User: The target is a bacterial HEAT repeat domain-containing protein.

Target sequence: MGPFRETWTKAEVEAVIARGDPAELLYVPLVVSLDPPGRVWAEQICLRLAGHPSPDVRGNALLGLGHLARIFRSLHRRRVQPAIEAGLQDRDPGVRGHASSAAEDVAWYLGWVLAGREHTRGRPVCPR

Starting minibinder: MTFPERLEAILRELLAQGLSHVEFLVRSDIHIRALIEEAKDRLSPDERNQTMAELYGLADAVVDEEFPGPLTAAEMVALNRLSRREEDGQ

Predicted complex (target, then binder):
């Protein structure tokens, strides 16, 4: 998956972040959220990248937060909710799509109801 | 003692040490992961998920009370460095 092989270390993730190439960075949220060593570290990596100037990087960071909601059944709401809400209002339509996916995940797994999620007229029914 | 009660005692002890925001985040996560690992063979998937939610929720509440505000860029770098150090057995 990009600059990462079958396994990865926190040091490798930091090296990719330090190099700063968006073509590599966009893979960071995906790898840390699919096999997270713990919630705190993985969550902070995704939050750090959710503000990145590249829409591919920040969109994947938001998607990663949704993955962590599924895995840990918790996220730090004070920090995560504003990041997803900002993504729902992002100028980039791809970022808005990833933010919508993350919003659905936190609604489903954590029970959060976020501002800006209401997008279909009277439609959203989530199975339990 | 329940796992939430054990974590509360651990978090109280960590606060007594006067840890920085970053140190508290790293140390509390280590203890949460250790508690989940201790219980993994005894818990159903639903019980494990509920326990994770409870333990991280307790730590998040302490963070919100004791360390208001977002992490700075420098603190985020320090978080990653300290987490690597802990992973290397230090």
């Amino acid at each position: 998956m990009g600059p990462f092989r079958e396994t990865w270390t926190k040091a490798e993730v930091e090296a990719v972040i330090a190099r700063g190439d968006p073509a590599e960075l966009l893979y960071v949220p995906l790898v840390v959220s699919l096999d997270p060593p713990g919630r705190v570290w993985a969550e902070q990596i995704c939050l750090r990248l959710a503000g990145h100037p590249s829409p591919d990087v920040r969109g994947n960071a938001l998607l990663g937060l949704g993955h962590l909601a599924r895995i840990f059944r918790s996220l730090h709401r004070r920090r995560v909710q504003p990041a997803i809400e900002a993504g729902l209002q992002d100028r980039d339509p791809g970022v808005r799509g990833h933010a919508s996916s993350a919003a659905e995940d936190v609604a489903w797994y954590l029970g959060w109801v976020l501002a800006g999620r209401e997008h279909t007229r009277g439609r959203p029914v989530c199975p339990r | 003692m329940t796992f939430p009660e054990r974590l509360e005692a651990i978090l109280r002890e960590l606060l007594a040490q006067g840890l920085s925001h970053v140190e508290f985040l790293v140390r509390s996560d280590i203890h949460i992961r250790a508690l989940i690992e201790e219980a993994k063979d005894r818990l159903s998937p639903d019980e494990r998920n509920q326990t994770m939610a409870e333990l991280y929720g307790l730590a998040d509440a302490v963070v919100d009370e004791e360390f208001p505000g977002p992490l700075t860029a420098a603190e985020m770098v320090a978080l990653n460095r300290l987490s690597r150090r802990e992973e290397d057995g230090q």

Reply: All structures and binding effects here are computed estimates that only experiments could confirm.

User: The first step is N49S/D64E/V77A. The binder's Asn49 rests on target Arg73, Asp64 bonds to target His76 and Arg78, and Val77 grazes target Arg48. This would impair recognition. True?

Reply: True, predicted recognition is badly impaired, and no reliable pose emerges. Glutamate's extra length may spoil Asp64's fit, but any of the substitutions could be responsible.

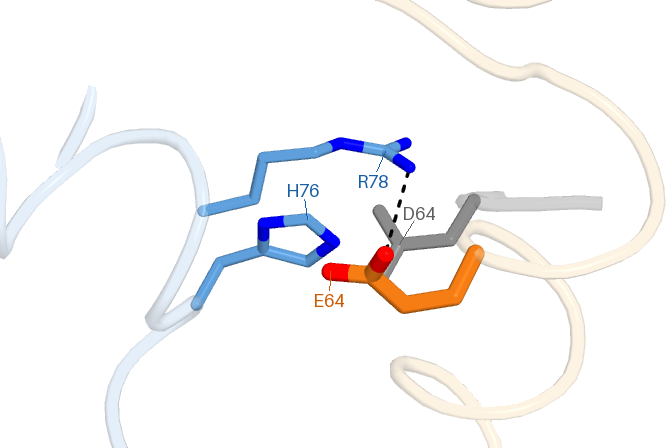
D64E beside target His76 and Arg78, with the old side chain gray, the new one orange and target residues blue. In every panel, a dashed line is a polar contact in that particular model; the discussion ignores those that don't recur across predictions.

User: The binder's Arg33 only brushes target Pro37 and Gly38. Would R33D change binding?

Reply: Yes, predicted binding is weaker. Aspartate brushes the same residues, so the contacts don't explain the loss.

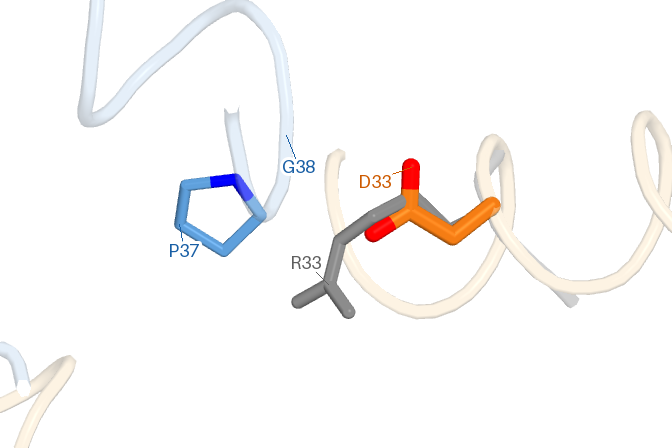
R33D near target Pro37 and Gly38.

User: Asp29 lies against target Val40, Gly69 grazes target Arg78, and Asn80 hydrogen-bonds to target Glu14 and Trp41. Say whether D29E/G69S/N80M raises binding.

Reply: It doesn't; predicted binding falls sharply. The binder docks differently, with Glu29 at target Leu34 and His67, and Met80 without a lasting partner. Losing asparagine's hydrogen bonds may contribute.

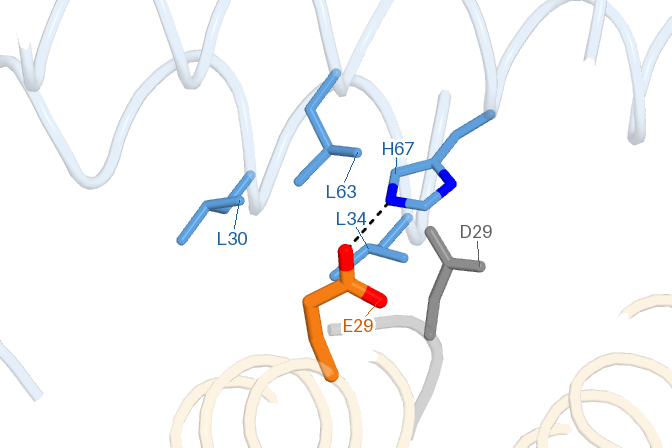
D29E near target Leu34 and His67, with the old binder laid onto the new pose.

User: His21 has no stable contact, Asp60 forms a salt bridge with target Arg39, and Asn80 bonds to target Glu14 and Trp41. Does H21M/D60Q/N80L strengthen, weaken or preserve binding?

Reply: Weakens it greatly, by this estimate, leaving no dependable pose. Glutamine lacks the charge and leucine the polar group, so both may matter.

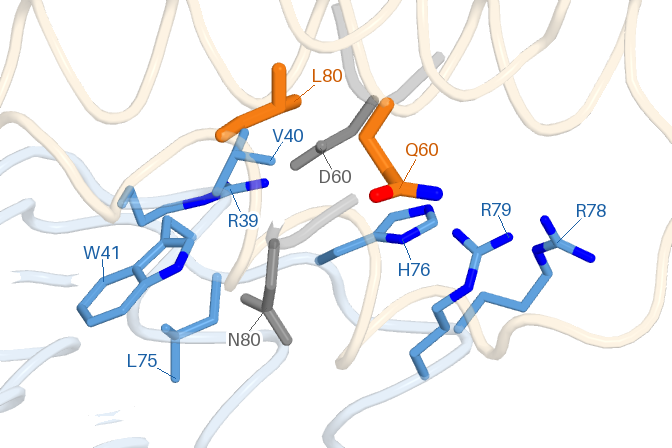
N80L/D60Q overlaid on the earlier pose, near target Arg39, Trp41 and His76.

User: Asp29 touches target Val40. True or false: with D29E alone, the binder no longer binds as well.

Reply: False; it is predicted to bind better, and becomes the template. Glu29 lies against target Gly38 and Val40 and hydrogen-bonds to the backbone of Arg39, Val40 and Trp41. One extra methylene probably brings the carboxylate within reach of the amides where that target helix begins, a favorable place for negative charge.

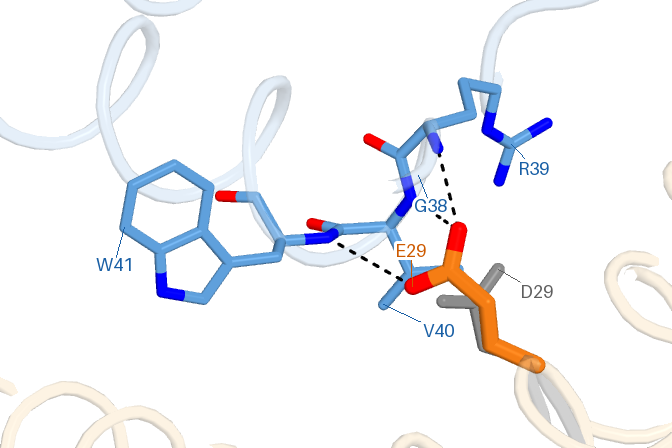
D29E beside target Gly38, Arg39, Val40 and Trp41.

User: Ala53 touches target Arg73, Asp64 holds target His76 and Arg78, and Pro68 skims that same Arg78. A53L/D64I/P68T would impair recognition. True?

Reply: True, severely in the prediction, with no credible pose. Isoleucine cannot supply Asp64's salt bridge or side-chain hydrogen bond, though the other substitutions may also hurt.

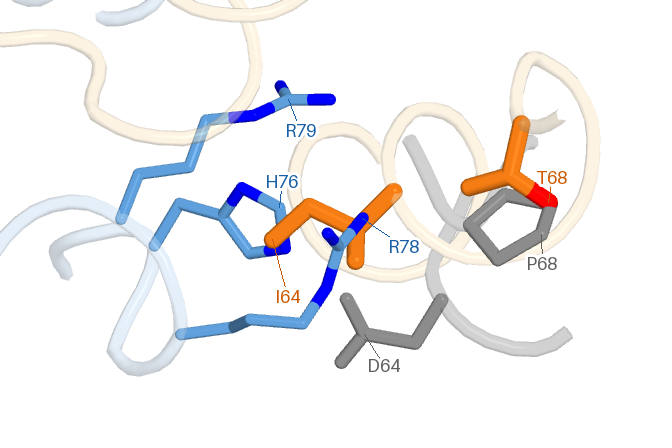
D64I/P68T overlaid on the earlier pose, near target His76, Arg78 and Arg79.

User: Asn49 rests on target Arg73, Met52 on target Phe72, and the binder's Ala73 has no steady partner. Would N49R/M52E/A73E bind any differently?

Reply: Yes, more strongly in the model, making this the template. Arg49 and Glu52 keep the same partners, although Arg49 puts like charges together. Glu73 just reaches target Arg48. Added acids may suit this arginine-rich surface, but no substitution can be credited alone.

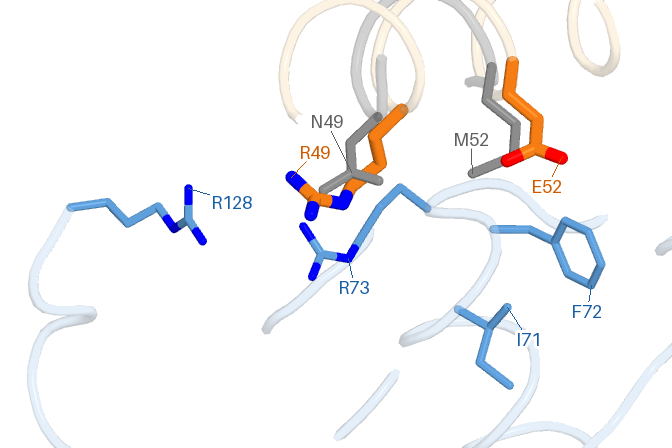
N49R/M52E beside target Phe72 and Arg73.

User: Glu29 bonds to the target backbone, Glu52 touches target Phe72, and Asp88 makes no regular contact. Say whether E29D/E52M/D88A raises binding.

Reply: It doesn't; it greatly lowers predicted binding. Met52 still touches target Phe72, but Asp29 loses the backbone bonds, supporting the idea that reach matters there.

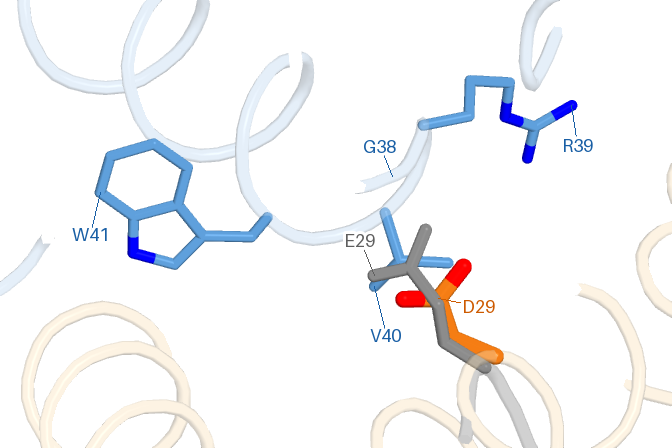
E29D beside target Gly38, Arg39, Val40 and Trp41.

User: Arg84 touches target Ala11 and pairs with target Glu14. What is your estimate for R84E: stronger, weaker or preserved binding?

Reply: Preserved, by this estimate, and the template stays. Glu84 trades the salt bridge for a hydrogen bond to target Ala11's backbone, suggesting that the bridge is dispensable.

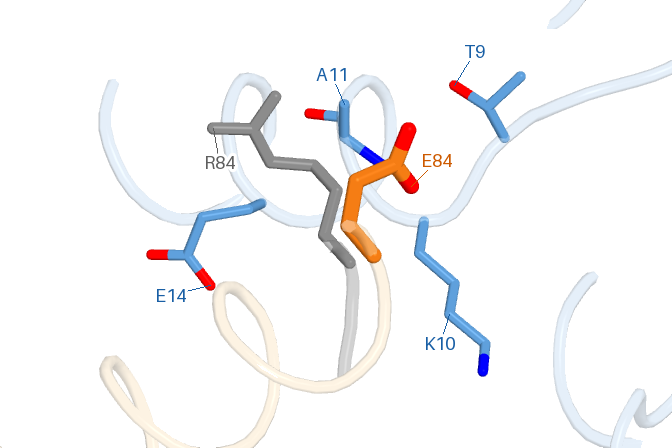
R84E near target Ala11 and Glu14.

User: His21 now hydrogen-bonds to target Arg79, Asn80 to target Trp41, and Glu87 touches target Lys10. True or false: H21R/N80K/E87R binds less well than the template.

Reply: True, far less well as predicted, and no pose is trustworthy. All three add positive charge, plausibly repelled by the target's basic residues.

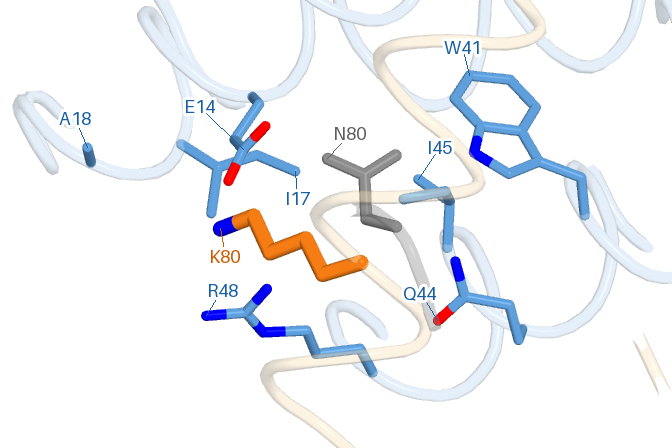
N80K overlaid on the earlier pose, near target Glu14, Trp41 and Gln44.

User: Tyr56 bonds to target Arg39's backbone and nestles against that residue, Val40 and Phe72. Val63 grazes the target around His76, and Glu87 touches target Lys10. Y56F/V63P/E87D would impair recognition. True?

Reply: True, predicted recognition suffers greatly. The pose shifts, Phe56 touches only target Arg39, and Asp87 loses contact. The missing hydroxyl could be responsible, as could proline distorting the binder's third helix.

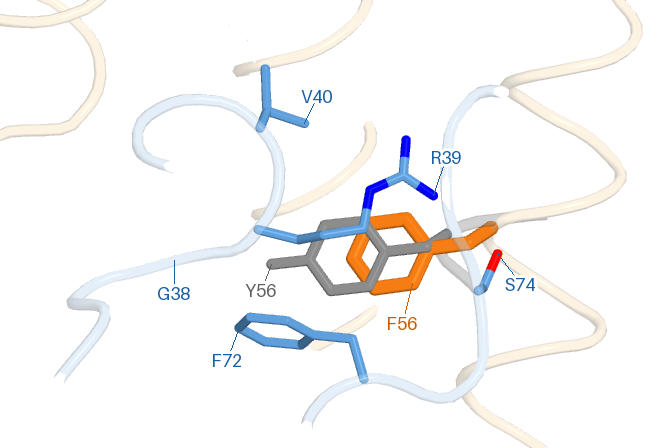
Y56F near target Arg39, Val40 and Phe72.

User: Leu25 and Glu29 both touch target Val40, Glu29 also bonds to the backbone there, and Arg33 is peripheral. Would L25G/E29M/R33E alter binding?

Reply: Yes, computed binding is much weaker. Gly25 loses contact and Glu33 stays peripheral. Met29 keeps touching target Val40 without the hydrogen bonds, so length alone seems insufficient.

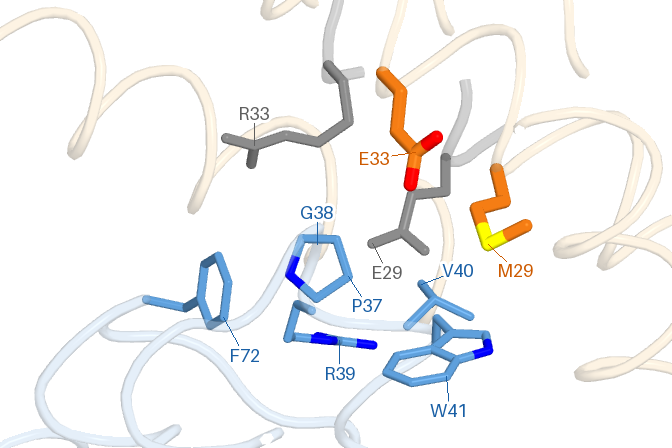
E29M/R33E near target Pro37, Gly38, Val40 and Trp41.

User: Leu25 sits against target Val40, while Val63 and Val77 only skim the target, near His76 and Arg48 respectively. Say whether L25F/V63L/V77K raises binding.

Reply: It doesn't; predicted binding drops steeply. Phe25 additionally reaches target Gln44 and Leu63 leans on target His76, but Lys77 has no partner, and Asn80 and Arg84 lose their bonds to target Trp41 and Glu14. The added bulk may unseat the binder's fourth helix.

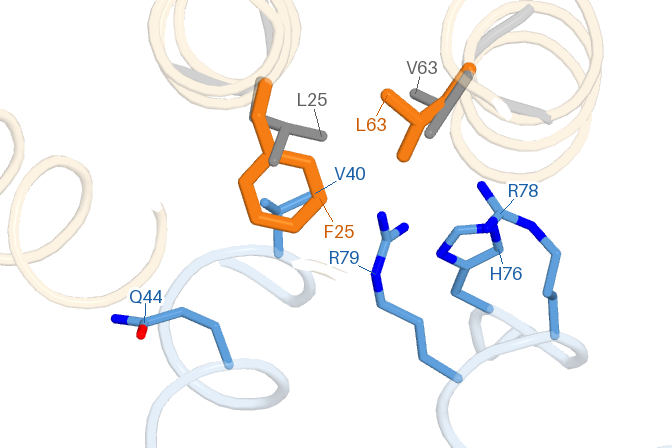
L25F/V63L near target Val40, Gln44 and His76.

User: His21 bonds to target Arg79, Glu29 to the target backbone, and Leu79 rests on target Gln44. How do you expect H21F/E29R/L79F to affect binding?

Reply: It weakens binding drastically, by this estimate, with no convincing pose. Losing Glu29's carboxylate is a likely cause, though the phenylalanines cloud the picture.

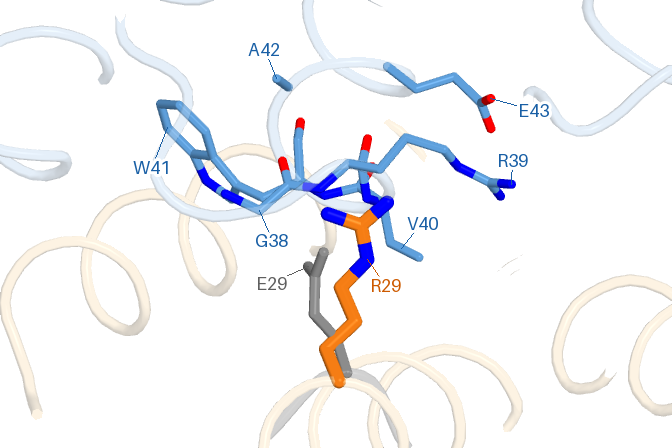
E29R overlaid on the earlier pose, near target Gly38, Arg39, Val40 and Trp41.

User: His21 bonds to target Arg79, Arg33 brushes target Pro37, Gly38 and Phe72, and Asp46 has no lasting contact. True or false: H21D/R33E/D46S no longer binds as well.

Reply: True, it is predicted to bind less well. Asp21 loses the hydrogen bond, Glu33 remains marginal and Ser46 has no partner. Adding acids apparently doesn't help everywhere.

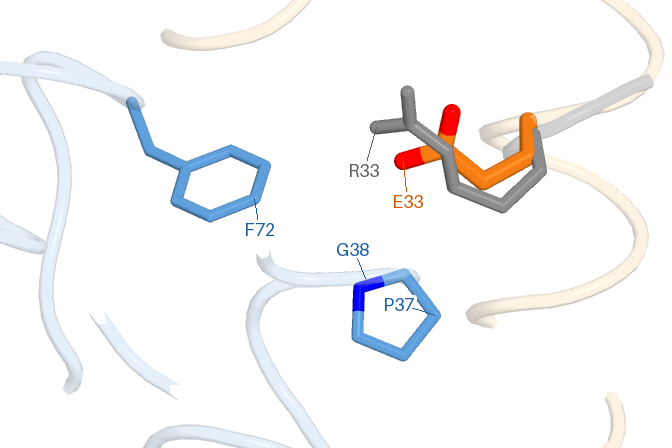
R33E near target Pro37, Gly38 and Phe72.

User: Asn80 hydrogen-bonds to target Trp41. N80T would impair recognition. True?

Reply: Not true; predicted recognition stays steady, and the template is unchanged. Thr80 touches target Glu14 and bonds to target Gln44 instead, so another small polar residue seems to serve.

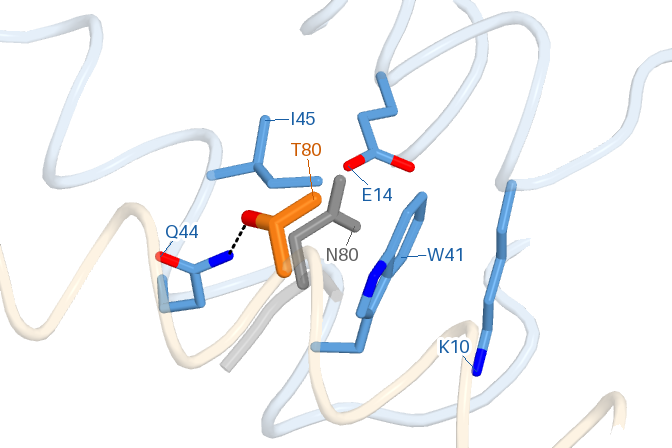
N80T near target Glu14, Trp41 and Gln44.

User: Glu29 grips the backbone of target Arg39, Val40 and Trp41. Would E29R by itself make a difference?

Reply: Yes, modelled binding is far weaker, with no reliable pose. Arginine cannot accept those hydrogen bonds, and probably meets repulsion at the start of the target helix.

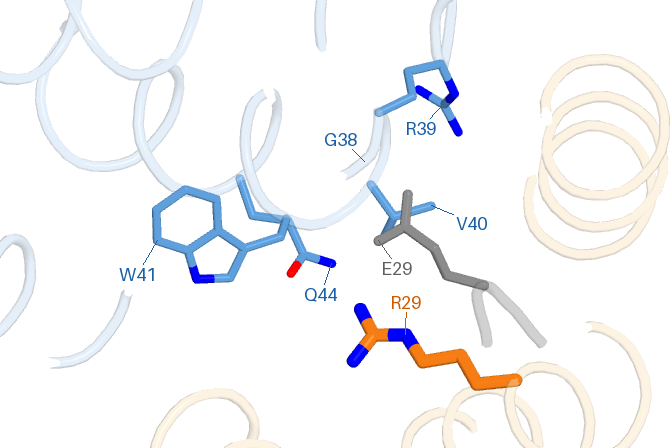
E29R near target Gly38, Arg39, Val40 and Trp41.

User: Gln50 has no steady contact, Gly69 now makes a backbone hydrogen bond with target Arg78, and Met76 lies against target Arg48. Say whether Q50R/G69E/M76G raises binding.

Reply: It does in the prediction, and becomes the template. Arg50 has no partner, Glu69 grazes target Arg79, and Gly76's backbone bonds to target Arg48. The binder's Pro68 and Pro70 engage target Arg79, while Asn80 switches to target Gln44. Removing methionine's bulk may allow a closer fit, but its share is unknown.

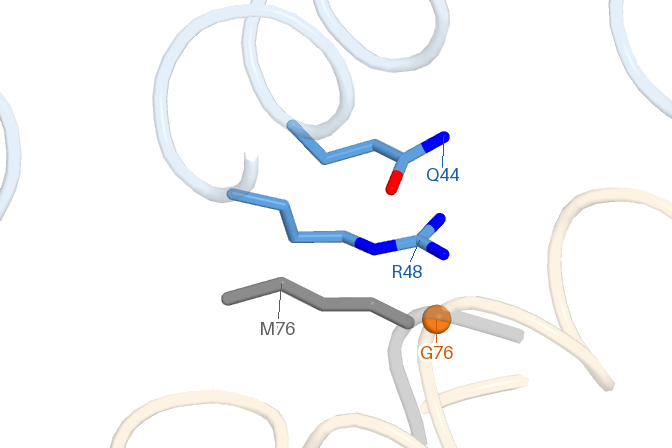
M76G near target Gln44 and Arg48.

User: Glu29 keeps its bonds to the target backbone in this template. Would E29R strengthen, weaken or preserve binding here?

Reply: Weaken it greatly, by this estimate, again without a credible pose. The gains elsewhere apparently cannot replace those bonds.

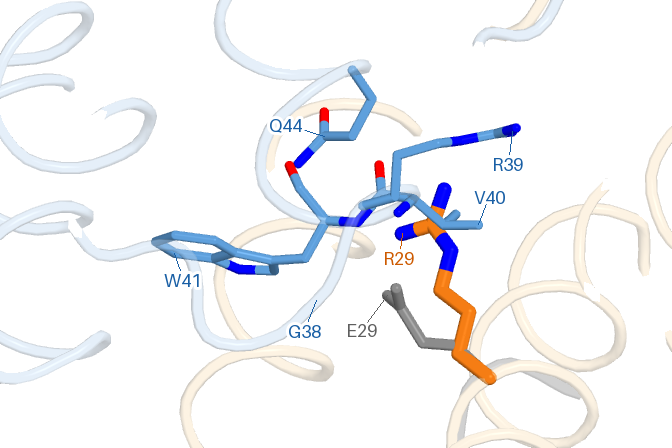
E29R overlaid on the earlier pose, near target Arg39, Val40 and Trp41.

User: Which design is best overall?

Reply: The one carrying D29E/N49R/Q50R/M52E/G69E/A73E/M76G, which has a confidently modelled interface and is predicted to bind far better than the start.

Final sequence: MTFPERLEAILRELLAQGLSHVEFLVRSEIHIRALIEEAKDRLSPDERRRTEAELYGLADAVVDEEFPEPLTEAEGVALNRLSRREEDGQ

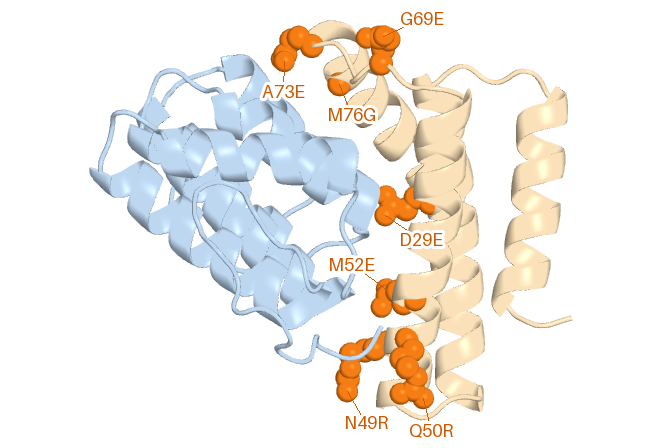
The final complex, with the target pale blue, the binder pale orange and changed side chains as orange spheres.

User: What does this target want from a binder?

Reply: Most clearly, the predictions favor glutamate at binder position 29, long enough to accept hydrogen bonds from the backbone of target Arg39, Val40 and Trp41. Beside it, Leu25 and Tyr56 cover target Val40, with the tyrosine also bonding to target Arg39's backbone.

They also favor well-placed acids: the binder's Asp60, Asp64, Glu73 and Glu87 pair with target Arg39, Arg78, Arg48 and Lys10 respectively. These positions and the helpful Gly76 were changed only in groups, so their individual worth is less certain. Position 80 accepts small, polar asparagine or threonine, and position 84 tolerates arginine or glutamate.

The predictions argue against shortening Glu29 or reversing its charge, and against aspartate at 33. More tentatively, they discourage removing the acids at 60 and 64, proline at 63, and large side chains at 80.